A leucine on a short helix, flanked by other oily side chains, marks the site considered here on the phosphocarrier protein HPr from a Chloroflexota bacterium. The binder is a nanobody, with both chains numbered sequentially. All structures and binding effects here are inferred by computation, and none has been measured.

Target sequence: MASIDLTVRNPSGLHARPAARFVQAAGRFSSKITVENLDREGSPSIDAKSILLVMTIGVGKGDRIRITALGDDAEPALEALREAVESGLGEPVGT

Starting nanobody: QVQLQESGGGLVQAGGSLRLSCAASGNIYRIGNMGWYRQAPGKEREFVASISRDGDTLYADSVKGRFTISRDNAKNTVYLQMNSLKPEDTAVYYCAVDAYLESDPSELYLYWGQGTQVTVSS

The predicted pose of the binder on its target:
């Protein structure tokens, strides 16, 4: 089991199209992947491969998330998700 | 595309029960998580409940112990049993479904029903 903590920097956070892009990136891997909002107390850890559930944890611009992966491809899954989030999930970041 | 057919809404007295259903049909490769959100007048849409293909459930705190979600994978249908209803449960209830399409089985989309009104009178 491996995990990473990231700050979400794109304007929409994990809502709308960015949520779908995050979920699509997670879905390329066979590992069980969960995400939680570190800046919302009591946030559940939810299935990162579900757009329905990713929206429930209210991730906005500037929130920190924890992504956890369990499985044979856990490390490349976390690396792909780090890259997707840091690239802005299809939205501009850090200009 | 995916069509979601919701049913079971209506008017009920406080303390009563309703059962919502939502059947998914269309060019579906696979259904993922299914669930409900709701939206009361003047409020943002809020999560109510979800269920995974394997039966794992998640509920909003406001409905725990009163609402039960279930699904029939053979019929691609999700159900919400709503007991001990309160006026605060009055809202339009939207079915939500994660689905992969036959046309692109590698890409997940979120689909919404048109909504069904639930009104709880005191």

In the starting design, the first current lead, the target's L52 is surrounded by the binder's Y37, A96, D98 and L110. Binder D98 also hydrogen bonds to target S50 and the backbone of I51 and L52. Both chains have an S50; replacements always refer to the binder.

## Proline in CDR2

What does S50P do? This mutant is predicted to bind far more weakly and is dropped. The binder's serine only grazes target L52 and L53, yet with proline no reliable complex emerges. Proline restricts the backbone and lacks an amide hydrogen, so it may distort the strand leading into CDR2.

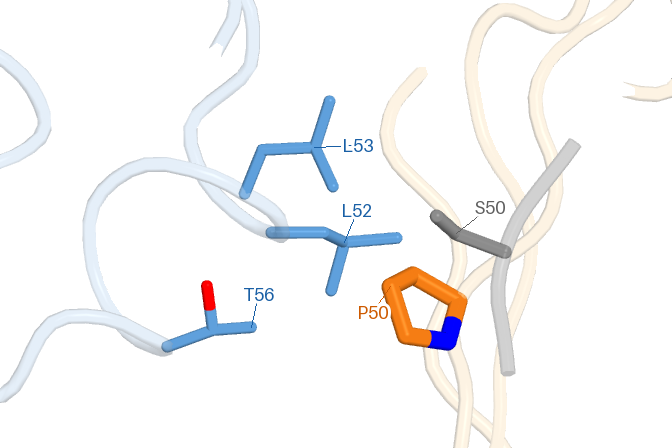
S50P near target L52, L53 and T56, with the old side chain gray, the new one orange and target residues blue. These views use one predicted model apiece and draw its polar contacts as dashes; the text goes by what most predictions agree on, which may be fewer bonds.

## An amide in CDR3

Does removing a charge with D104N matter? The prediction is about level, and the current lead stays. Neither side chain makes lasting contact with HPr, so the charge probably has little to act on.

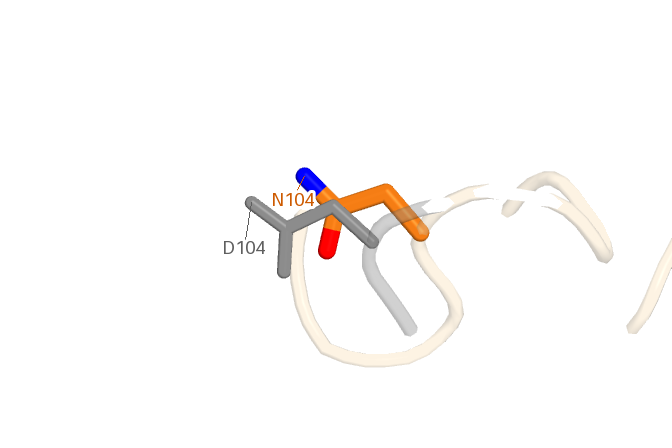
D104N, with no target residue close enough to draw.

## Arginine and glutamine

How do G32R in CDR1 and L108Q in CDR3 fare together? The mutant comes out ahead in the prediction and becomes the current lead. Where glycine had no steady contact, R32 forms a salt bridge with target D47, hydrogen bonds to the backbone of K49, and rests against K49 and S50. Q108 keeps the leucine's packing on target I51 and adds hydrogen bonds to the backbone of K49 and I51.

Both replacements bring polar partners to the loop leading into the helix, which plausibly outweighs the loss of binder E107's contact with target Q24. Their individual shares are unknown.

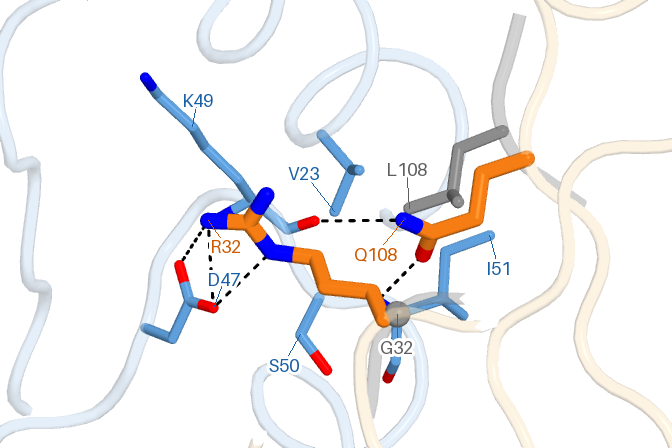
L108Q and G32R with target V23, D47, K49, S50 and I51.

## Neighbors in CDR1

What follows from R32G with N33P? Predicted binding is weaker, so neither is kept. Glycine gives up all the arginine's contacts. N33 was hydrogen bonding to target D47 and S50, whereas proline merely leans on S50 and L53. Binder Y37 also loses hold of target L52, and D98 stops packing on target S50. The lost polar contacts are a likely cause, though the two replacements cannot be separated.

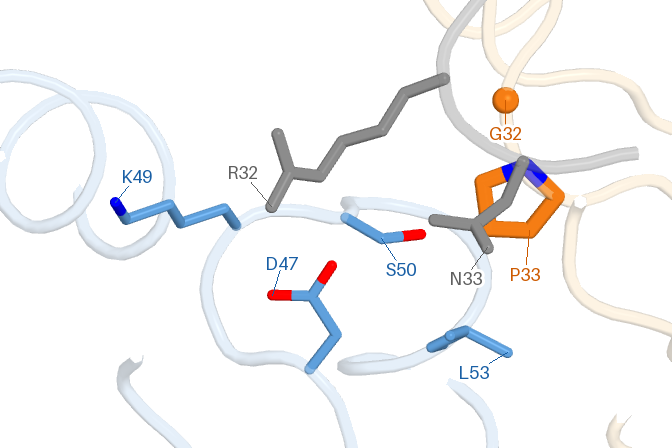
N33P and R32G with target D47, K49, S50 and L53.

## Threonine and glycine

And if N33T is paired with S106G in CDR3? This mutant is predicted to bind more tightly, and both replacements pass into the current lead. T33 gives up the hydrogen bond to target D47, keeps the one to S50, and packs on L52 as well as L53. Threonine's hydroxyl and methyl seem suited to this border between polar and oily surface.

Meanwhile, binder Y37 shifts its hydrogen bond from the target's L52 backbone to T56, and L110 slips off target I51. Position 106 has no steady contact either way, but glycine could contribute by altering the loop.

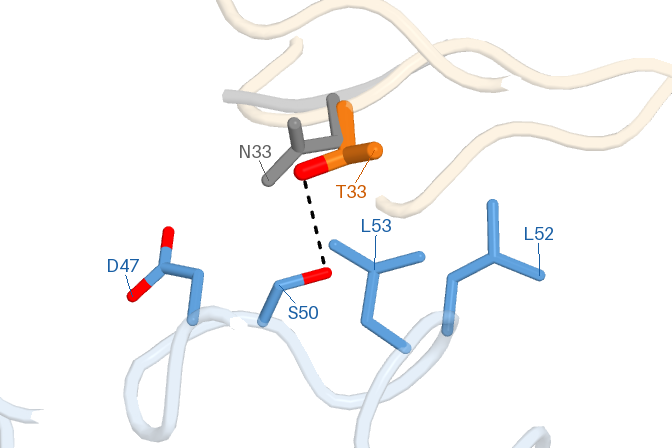
N33T with target D47, S50, L52 and L53.

## The base of CDR3

What comes of A96L alone? It moves ahead in the prediction and becomes the current lead. Both alanine and leucine touch target L52, but the larger side chain probably fills the space beside it better. The surroundings adjust too: binder Y37 trades its contact with L52 and its hydrogen bond to T56 for packing on M55, while L110 regains target I51 and W112 settles against M55.

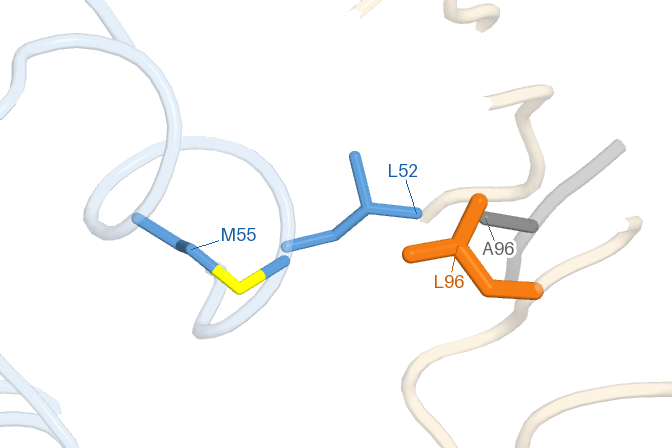
A96L with target L52 and M55.

## Relocating a charge

Do D56N in CDR2 and S103D in CDR3 shift the balance? Predicted binding is much the same, and neither is adopted. One acid disappears and another appears, but neither position engages HPr steadily before or after.

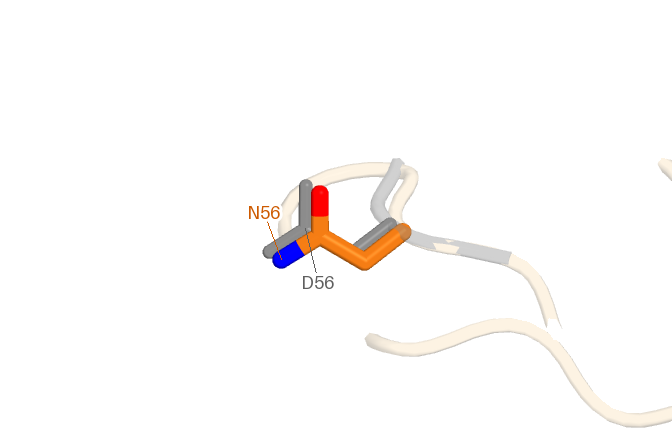
D56N, with no target residue within drawing range.

## Aspartate at 103

What about S103D by itself? It leaves the prediction essentially unchanged and is set aside. Like the serine, the aspartate finds no lasting partner on the target.

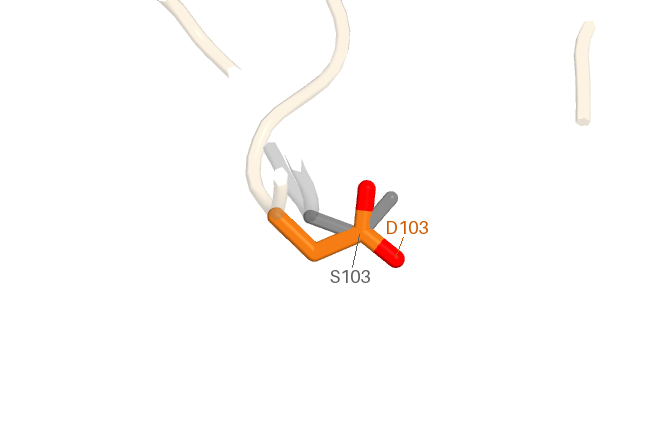
S103D, with no target residue near enough to show.

## Smaller side chains in CDR2

How does the binder take S50A with D54S? The mutant draws about even in the prediction, so the current lead stands. Alanine brushes target L52 and L53 as lightly as serine does, and position 54 stays out of steady contact. Alanine's acceptability suggests that proline's trouble lay in the backbone rather than in a missing hydroxyl.

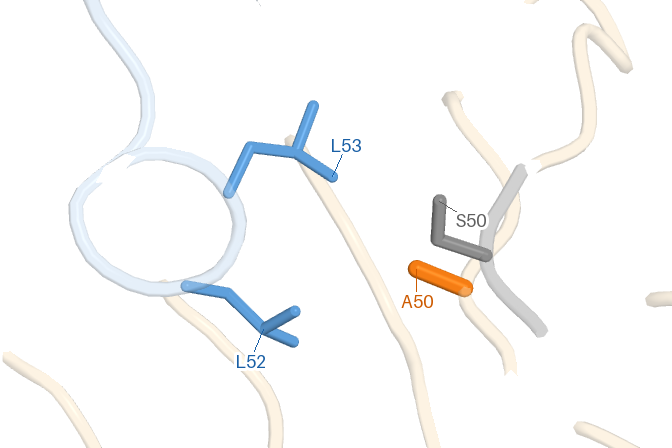
S50A with target L52 and L53.

## Trading serine and aspartate

Does D54S combined with S103D make a difference? Hardly any is predicted, and the pair is not kept. The acid moves from CDR2 to CDR3, between positions that both lack a regular target contact.

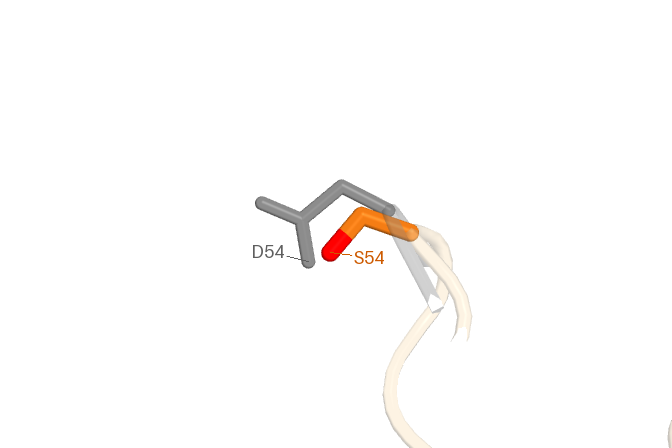
D54S, with no target residue close enough to appear.

## Positions 50 and 103

Where does S50A with S103D land? It sits roughly level with the current lead in the prediction and goes no further. A50 still skims target L52 and L53, and D103 gains no contact.

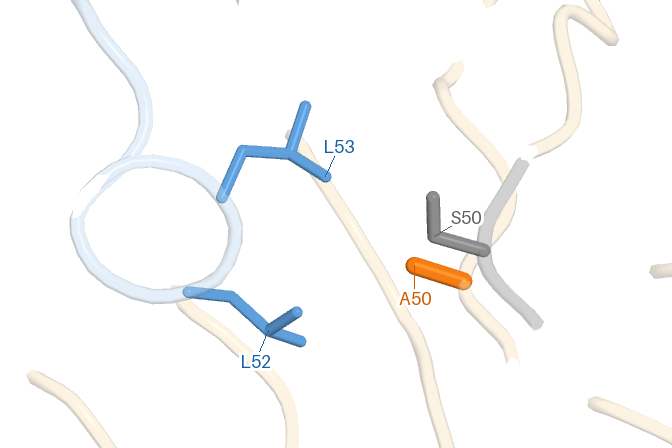
S50A beside target L52 and L53.

## Acids to amides

What happens when D56N and D104N remove two negative charges? Modelled binding barely moves, and the current lead is retained. Neither the acids nor the amides hold on to HPr, suggesting that charge matters little at these positions.

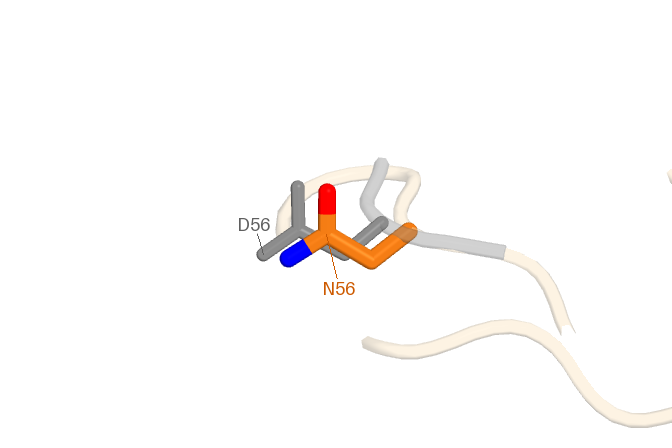
D56N, with no target residue near enough to draw.

## Positions 50 and 104

Is S50A with D104N any different? It too is about even in the prediction and is passed over. The faint contact with target L52 and L53 persists, and N104 remains without a steady partner.

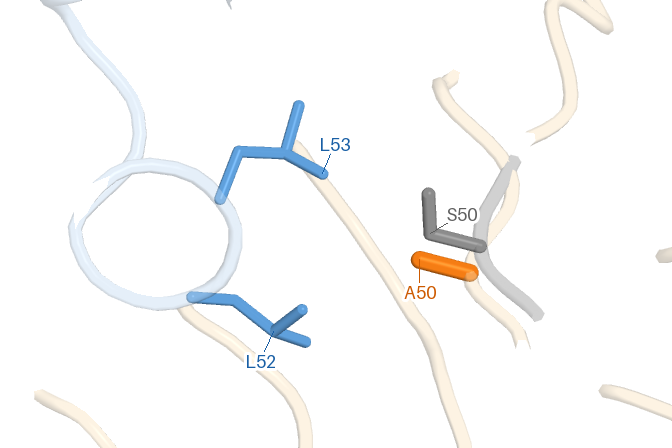
S50A next to target L52 and L53.

## Isoleucine and arginine

What is the effect of T33I with L110R? The mutant falls far behind in the prediction and is discarded. No dependable pose is found, so its contacts cannot be read. Isoleucine lacks the hydroxyl that T33 offers target S50, and arginine puts a charge where L110 lay against the nonpolar I51, L52 and M55. Either change, or both, could be responsible.

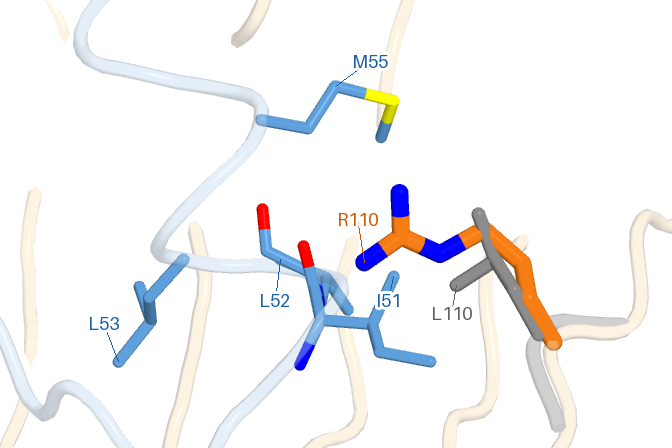
L110R, laid onto the earlier design's pose, with target I51, L52, L53 and M55.

## Revisiting 32 and 108

What if R32G and Q108L restore the starting residues? The mutant is predicted to bind more weakly, so R32 and Q108 stay. Glycine loses the salt bridge to target D47 and the contacts with K49 and S50. Leucine still packs on target I51, but its side chain cannot hydrogen bond to the backbone there. The pair evidently remains useful alongside the later replacements.

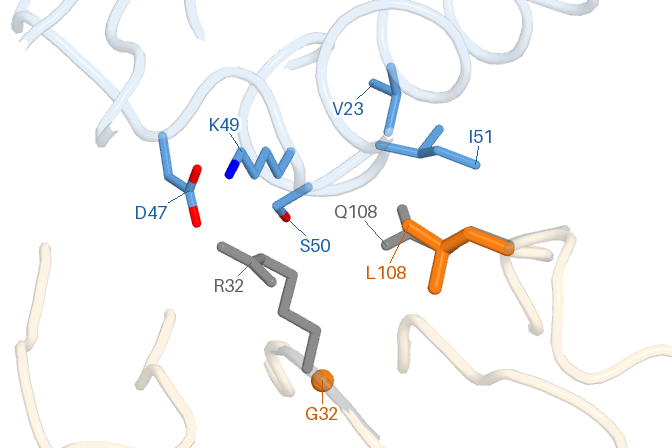
Q108L and R32G with target V23, D47, K49, S50 and I51.

## Alanine at 50

How does S50A do on its own? Predicted binding is about the same, and serine is retained. The light touch on target L52 and L53 is preserved. Binder W112 loses its contact with target M55, with no clear cost.

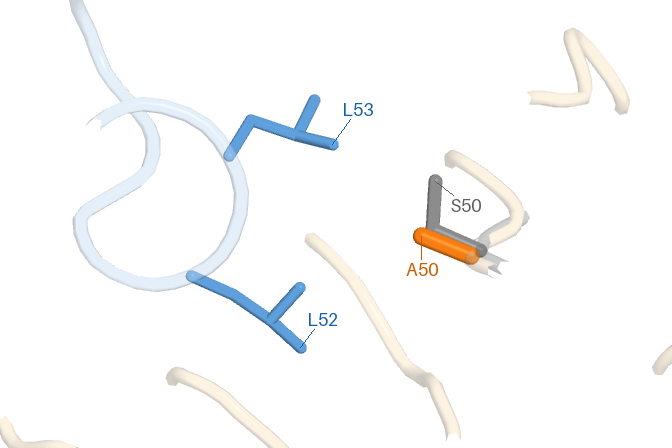
S50A shown with target L52 and L53.

## Serine and tyrosine

What do L96S and L110Y do together? The prediction puts this mutant far behind, and it is rejected. S96 still touches target L52, but is small and polar. Y110 keeps target I51 and M55 while losing L52. Binder T33 also leaves L52, Y37 leaves M55, and D98 loses its hydrogen bond to the I51 backbone.

New contacts, a hydrogen bond from Y37 to target T56 and binder L58 against target I46, do not compensate. Poorer enclosure of L52 is the likely explanation, though neither replacement can be blamed alone.

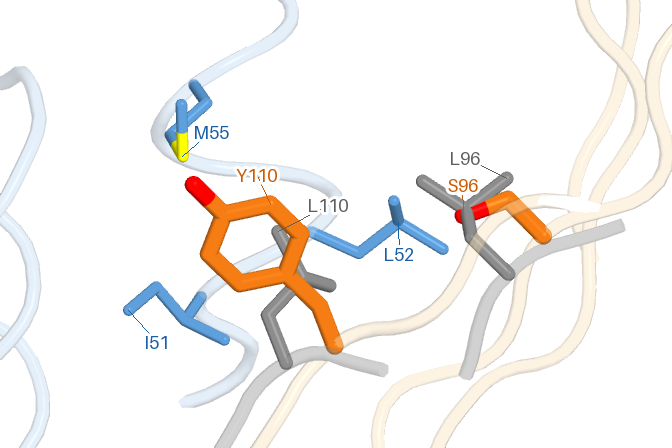
L110Y and L96S with target I51, L52 and M55.

## What HPr asks of a binder

The best design overall carries G32R, N33T, A96L, S106G and L108Q, and is predicted to bind far more tightly than the start.

Final nanobody: QVQLQESGGGLVQAGGSLRLSCAASGNIYRIRTMGWYRQAPGKEREFVASISRDGDTLYADSVKGRFTISRDNAKNTVYLQMNSLKPEDTAVYYCLVDAYLESDPGEQYLYWGQGTQVTVSS

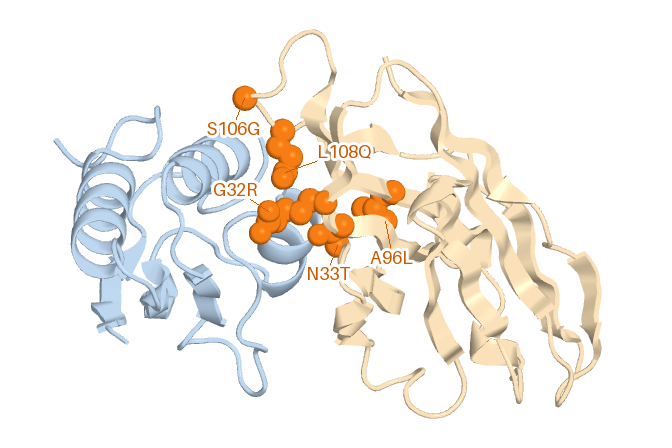
The final complex, with the target pale blue, the binder pale orange and side chains that differ from the start as orange spheres.

The predictions favor a snug nonpolar cover over target I51, L52 and M55, supplied by leucines at binder positions 96 and 110. Only A96L is shown to help on its own. The binder's Y37, F47 and W112 extend this cover across target M55 and T56, and L58 touches target P44, though none of these four is varied.

Toward the target's loop, the predictions favor polar partners: R32 for D47, Q108 for the K49 and I51 backbone, and a small hydrogen-bonding T33 for S50. The unchanged D98 also bonds to target S50 and caps the backbone at the start of the helix.

They disfavor proline at binder position 50, and combinations that strip hydrogen bonding from 32, 33 or 108 or put polar or bulky side chains in place of L96 and L110. Alanine at 50 and the modest polar swaps at 54, 56, 103 and 104 make little predicted difference.